The target is peroxiredoxin (alkyl hydroperoxide reductase subunit C) from Raineyella.

Target sequence: MRPVAPPIGQPVADFHGHDQHGRDFELSSWRGTPVLLVFFAFSFSSVCGDELEQLRDANYLFDAAGCRIVAVSTDTSFVLREVDRQLGLDFTLVSDHWPHGAIGAAYGAFDDKLGCDRRHSFLIGPDGTLAWSKQADLPQTRDMHEHLAAVHYHFPV

Starting minibinder sequence: SILEELLKRIKKMSKKKRLALAKEAGRLRLEAYDQIDDSDFEKKKLLNSYYVQILEVIYEEVEDDESDDENLDELVELIIKLFQQIVNQ

The two are predicted to dock like this:
Amino acid sequence: MRPVAPPIGQPVADFHGHDQHGRDFELSSWRGTPVLLVFFAFSFSSVCGDELEQLRDANYLFDAAGCRIVAVSTDTSFVLREVDRQLGLDFTLVSDHWPHGAIGAAYGAFDDKLGCDRRHSFLIGPDGTLAWSKQADLPQTRDMHEHLAAVHYHFPV
Amino acid sequence: SILEELLKRIKKMSKKKRLALAKEAGRLRLEAYDQIDDSDFEKKKLLNSYYVQILEVIYEEVEDDESDDENLDELVELIIKLFQQIVNQ
Repeated sequence: MRPVAPPIGQPVADFHGHDQHGRDFELSSWRGTPVLLVFFAFSFSSVCGDELEQLRDANYLFDAAGCRIVAVSTDTSFVLREVDRQLGLDFTLVSDHWPHGAIGAAYGAFDDKLGCDRRHSFLIGPDGTLAWSKQADLPQTRDMHEHLAAVHYHFPV
Repeated sequence: SILEELLKRIKKMSKKKRLALAKEAGRLRLEAYDQIDDSDFEKKKLLNSYYVQILEVIYEEVEDDESDDENLDELVELIIKLFQQIVNQ
């Protein structure tokens, strides 16, 4: 049975993995704050690079709202560290490389034909329940200002 | 301009009212964006720019939080007018 995206108002799946620095990451350790979880396909594609740069440029407004950002792809932690270094990102990147796509699959955000995570976004409340989501399949792009607006609508500080 | 008036009036609002305005601005931005054709990148960029400017002023320091004559509903109406001007251009 294939996992599906969590419904609005329901608890999201917890997950653990490693960030771009090789450190342990556990989603449930971020309870108490809103979390923007952003899946993306490949660190160095032009579309995903633009999305990550938009998040970077708006991060001070997410931070002002008390919202933490975690972006997830099937790249290795090594690749994620390099994209972080090149773009100067200041948010957490988590590897979904091994088990391959397991985090994305738990959210219905893994494309098993392409072998990568899809460009889906989830806004998770402080209690671990889903408040909002955006699913963007090719060729659609995500406007990260939409994510900023969703945070301010659902979790005004 | 509508934007200039809005930003000046936000600076007179209490922190509590500014946070309430941030919620409404988020909702209104989501609604206005859905009205812009997917291919109209210039309108989308302008809408996002105005939205960011509104949030930046909302998060500026409040020096007199106890004195606040501004009407939240009036500022919400200014945001609606501002975003609709962009949508309708």

All structures and outcomes here were computed by a prediction model rather than measured, so real binding may differ.

The first step was L30→W in helix 2 of the binder, and it was computed to be strongly unfavorable. The leucine had rested against target E146 and A149, whereas the tryptophan variant could not be placed on the target with confidence. The large indole probably did not fit against this target helix. The starting design remained the current lead.

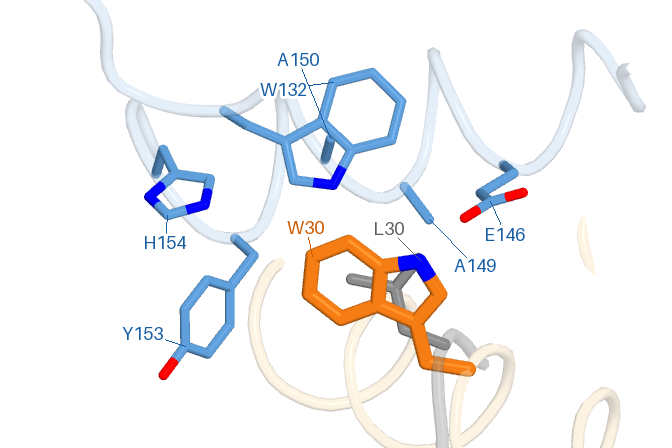
L30→W near target W132, E146, A149, A150, Y153 and H154, with the old side chain in gray, the new one in orange and target residues in blue. Dashes in these pictures mark polar contacts in a single prediction; the text goes by what most predictions agree on, which may be fewer bonds.

With G26→A, one turn earlier in that helix, the modelled interaction got much weaker. The glycine had only grazed target A149 and Y153, and with alanine no reliable binding arrangement emerged. Such a penalty for one methyl group suggests that the helices approached too closely here to admit a side chain.

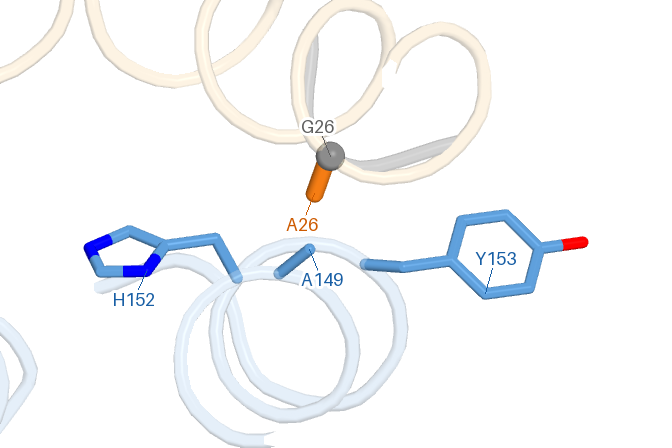
G26→A with target A149, H152 and Y153, the variant superimposed on the earlier design's pose.

Y51→I, in helix 3, was expected to give a weaker binder. The tyrosine had covered target L148 and A149, but the variant sat differently on the target, with isoleucine touching target F42. The shorter, branched side chain may have lacked the reach to hold the original arrangement.

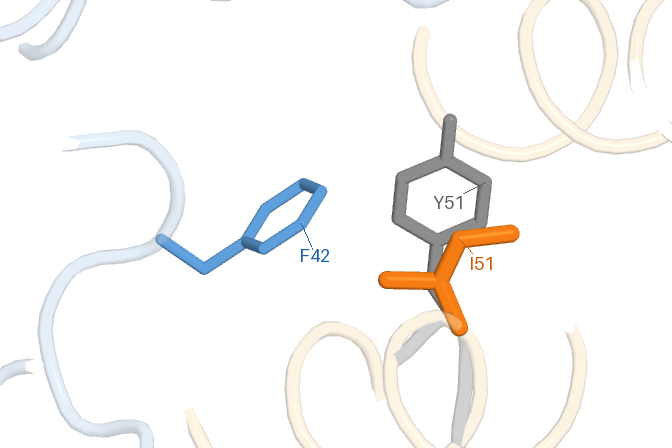
Y51→I beside target F42, with the old binder superimposed on the new pose.

Next came F41→E, also in helix 3, and the modelled interaction got stronger. Neither residue made a lasting contact with the target, so the contacts do not explain the gain. Glutamate might simply have suited the binder's own surface better than a hydrophobic ring. This variant became the current lead.

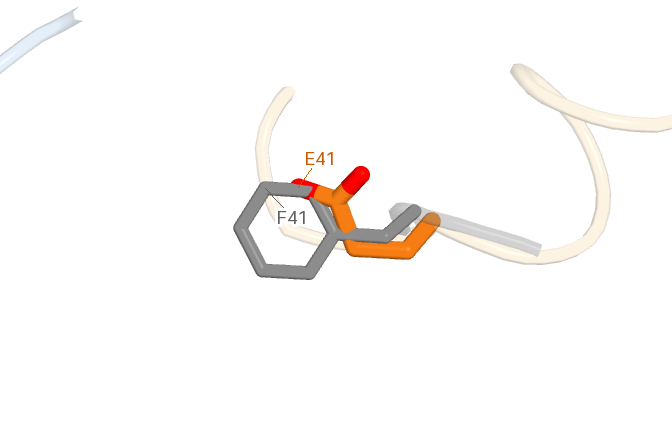
F41→E, with no target residue near enough to be drawn.

On that background, R29→Y in helix 2 was computed to be highly favorable. The arginine had formed a salt bridge with target D143 while lying against target H145, E146 and A149. Tyrosine gave up the bridge and kept the packing. Nearby, binder Y33 lost its hydrogen bond to target D143 and gained contact with target E146, while binder D34 came close to that same glutamate, a pairing of like charges.

A flat, rigid ring may have fitted this helical surface well enough to outweigh those polar costs. The current lead now carried F41→E and R29→Y.

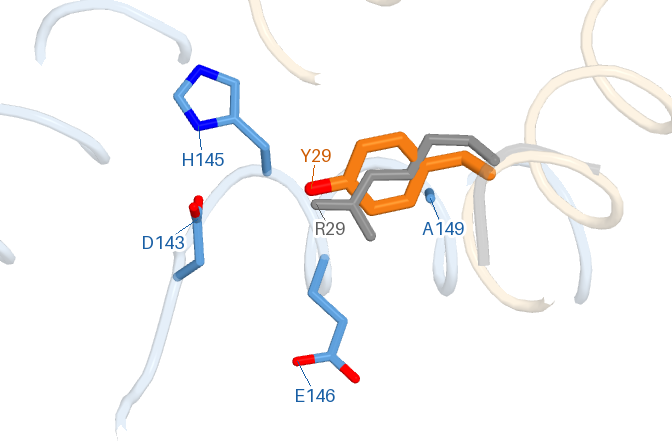
R29→Y among target D143, H145, E146 and A149.

The following step, L30→F, made the modelled interaction weaker than in the current lead. Leucine had been touching target E146, A149 and Y153. Phenylalanine kept the first two, lost Y153 and reached target W132 and A150, and binder Y33 regained its hydrogen bond to target D143. Taken with the tryptophan result, this suggests that the site preferred a moderate aliphatic side chain to an aromatic one, even when the ring found new partners.

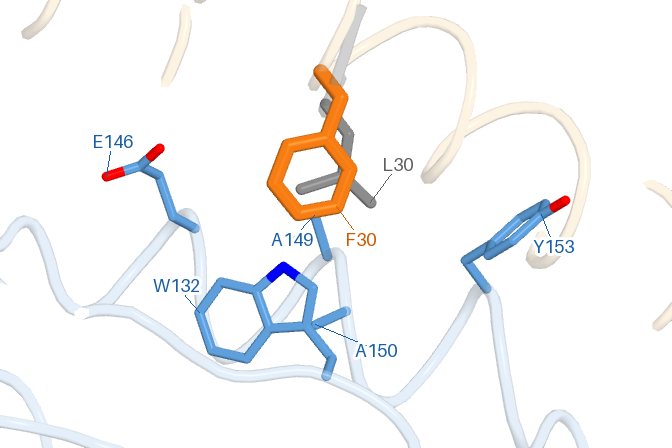
L30→F with target W132, E146, A149, A150 and Y153.

K23→M, in helix 2, was computed to be unfavorable. The lysine had lain along target Y153 and P156, near the end of the target chain, and donated a hydrogen bond to the backbone of Y153. Methionine preserved the packing but not the bond, and it carried no charge. Hydrophobic contact alone was apparently not enough here.

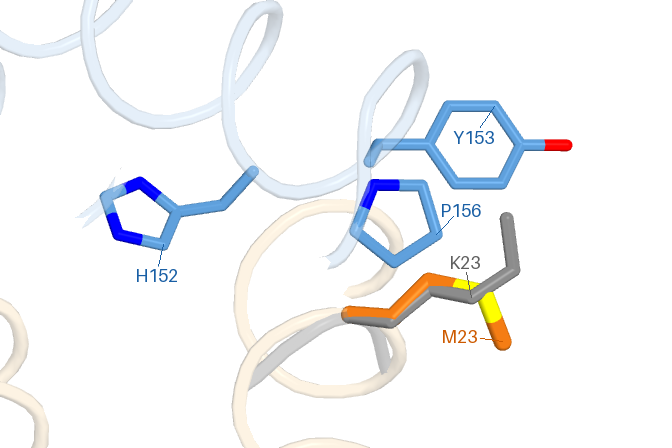
K23→M next to target H152, Y153 and P156.

Y33→R, farther along helix 2, left predicted binding about where it was. The tyrosine had leaned on target D143 and E146, while arginine only brushed those two and target T141. A positive charge beside two acidic residues looks attractive, but no salt bridge appeared, and any attraction may merely have offset the looser packing. The current lead kept Y33.

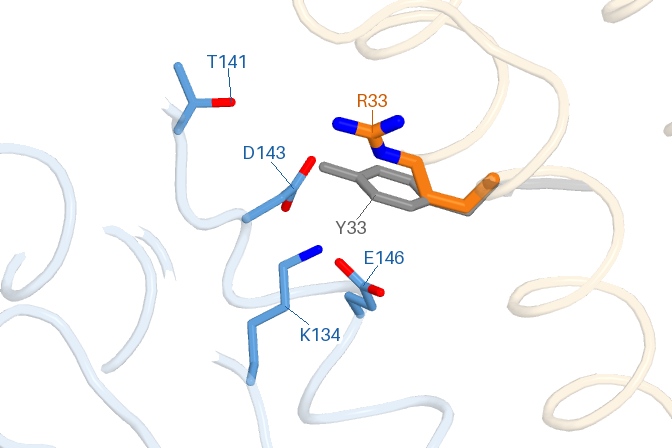
Y33→R with target K134, T141, D143 and E146.

The variant with V52→H, in helix 3, was expected to be a weaker binder. Valine had contacted only target L61. Histidine retained that, packed against target H145 and hydrogen-bonded to target Y60 and H145, and binder Y29 gained a bond to the backbone of target E146.

However, binder N48 lost its hydrogen bond to target H145, binder L30 its packing against target E146, and binder E56 its packing against target Y60. The imidazole seems to have made its contacts at the expense of its neighbors.

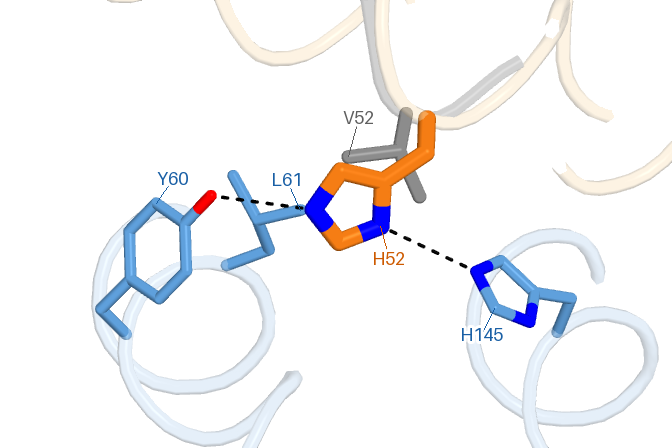
V52→H beside target Y60, L61 and H145.

At the same position, V52→L was computed to be roughly neutral. Leucine exchanged the contact with target L61 for one with target H145, which suggests that a somewhat larger side chain was tolerated if it stayed aliphatic. Valine was retained.

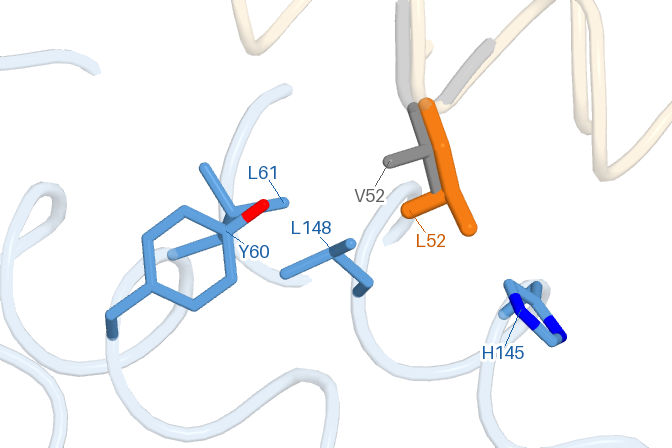
V52→L with target Y60, L61, H145 and L148.

After K44→L, earlier in helix 3, the modelled interaction was essentially unchanged. In the current lead the lysine hydrogen-bonded to T141 in a target loop, while leucine found no consistent partner. That bond was probably worth little, as is common where water competes for polar groups. The edit was not carried forward.

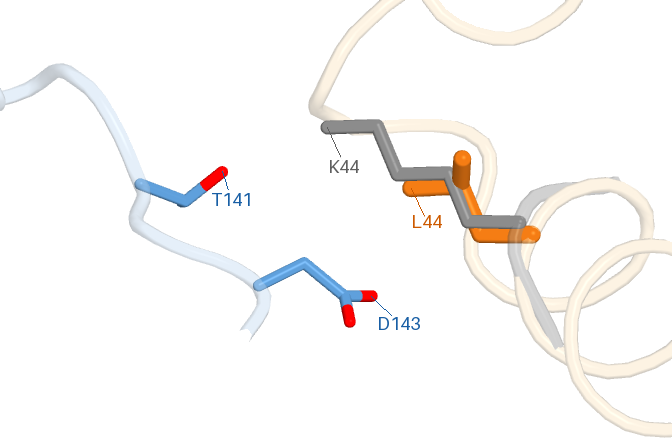
K44→L near target T141 and D143.

One turn along, N48→Y was expected to give a much weaker binder. The asparagine had hydrogen-bonded to target D143 and H145 and nestled against the latter. Tyrosine touched target H145 and L148 but made neither bond. Binder Y29 also lost its packing against target H145 and E146, as did binder E56 against target Y60. The ring likely both removed a well-matched polar group and pushed the surrounding surfaces out of alignment.

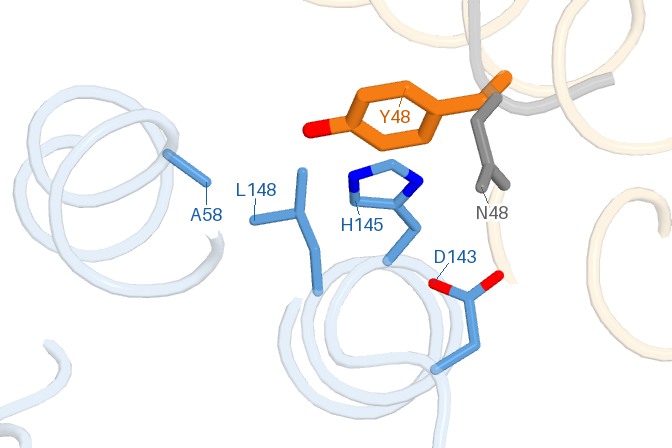
N48→Y with target A58, D143, H145 and L148.

Back in helix 2, K23→I was computed to be strongly unfavorable. Like methionine, isoleucine stayed in contact with target Y153 and P156, without the charge or the backbone hydrogen bond. The contacts do not account for its larger penalty, though a short side chain branched at the beta carbon may have fitted this helical position poorly.

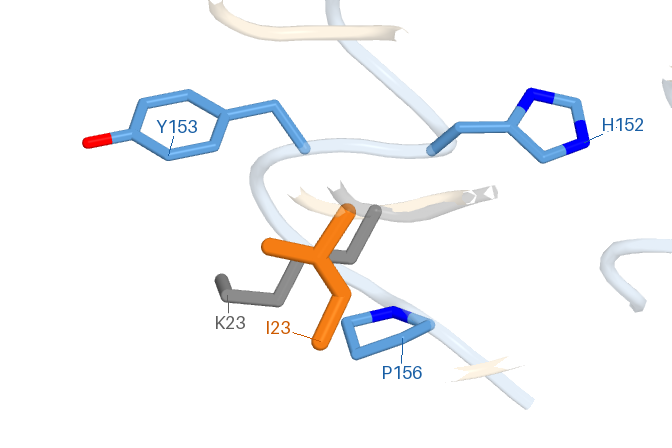
K23→I next to target H152, Y153 and P156.

The step E56→H, in helix 3, made no appreciable difference to predicted binding. Glutamate had both hydrogen-bonded to target Y60 and rested against it, and histidine kept only a hydrogen bond. A polar partner for that tyrosine seemed sufficient, with no need for a negative charge. E56 stayed in the current lead.

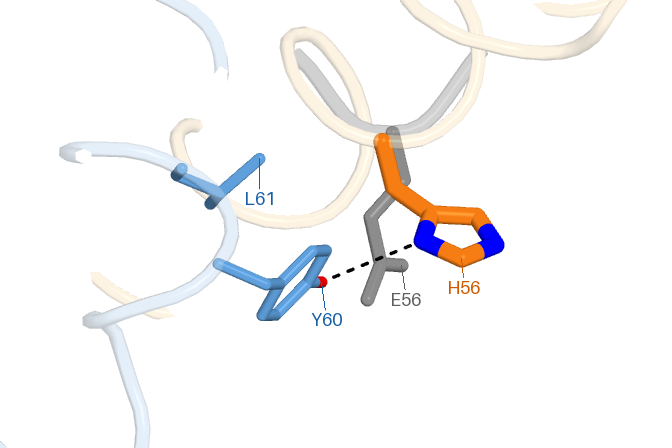
E56→H beside target Y60 and L61.

With L55→I at the adjacent position, the modelled interaction got far weaker. Leucine had spanned target L61, L148 and H152, linking two helical stretches of the target, and isoleucine lost L148. Since the two side chains are isomers, shape is the likely cause: moving the branch toward the backbone changes where the methyl groups can reach.

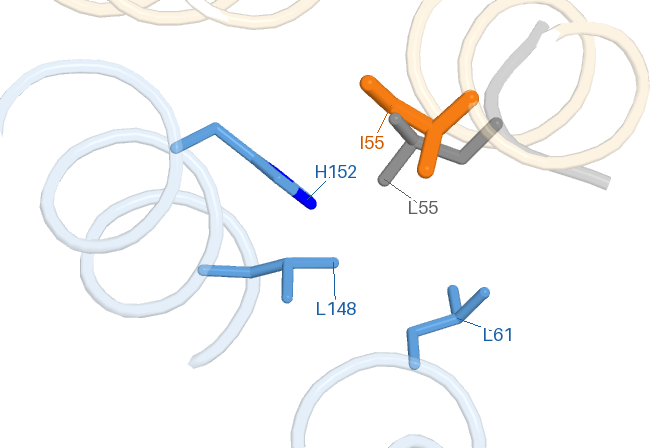
L55→I among target L61, L148 and H152.

K23→R was expected to bind about as well as the current lead, and it was not adopted. Arginine lay against target Y153 and P156 but, like methionine and isoleucine, lacked lysine's backbone hydrogen bond. Losing that bond therefore cannot by itself explain the earlier penalties. A long, positively charged side chain is the requirement that best fits all the variants here.

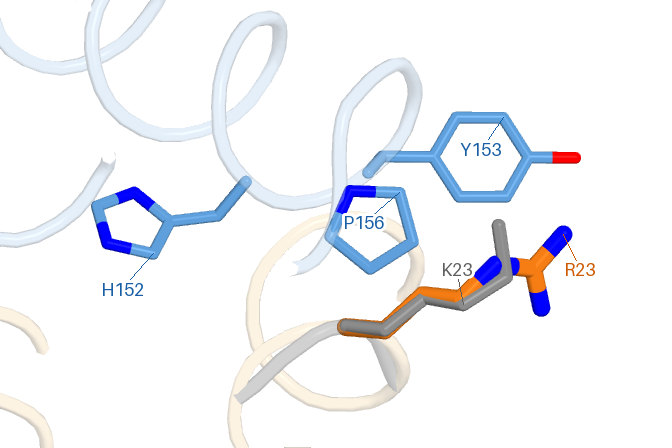
K23→R next to target H152, Y153 and P156.

The best design overall carried F41→E and R29→Y, and it was expected to be a much stronger binder than the start, with a confidently predicted interface.

Final sequence: SILEELLKRIKKMSKKKRLALAKEAGRLYLEAYDQIDDSDEEKKKLLNSYYVQILEVIYEEVEDDESDDENLDELVELIIKLFQQIVNQ

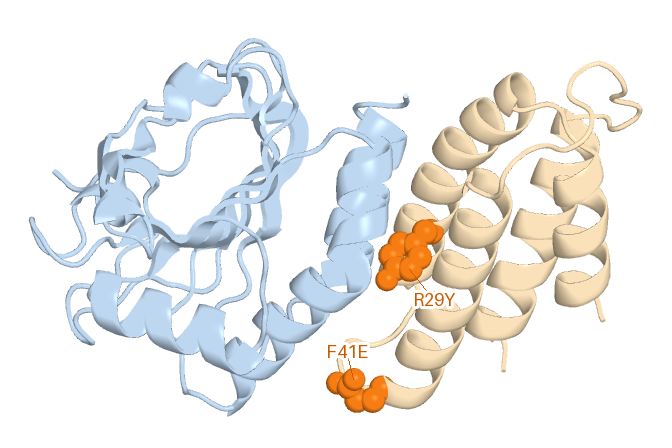
The whole final complex, with the target in pale blue, the binder in pale orange and the side chains from F41→E and R29→Y as orange spheres.

For this target, the predictions favored a binder whose helices 2 and 3 fitted closely over the target's helical surface from H145 to Y153 and its neighboring patch of Y60, L61 and A64. On binder helix 2, that meant lysine or arginine at 23, glycine at 26, tyrosine at 29 and leucine at 30. On helix 3, it meant a compact hydrogen-bonding asparagine at 48, tyrosine at 51, valine or leucine at 52, and leucine at 55. Away from the contacts, glutamate was preferred to phenylalanine at 41.

Binder positions 33, 44 and 56 each tolerated the one replacement tried. Binder L19, R27 and Y59 also met the target, with Y59 hydrogen-bonding to target H152, but their preferences went untested. The predictions argued against added bulk at 26, aromatic rings at 30 or 48, histidine at 52, uncharged hydrophobic residues at 23, and isoleucine at 51 or 55.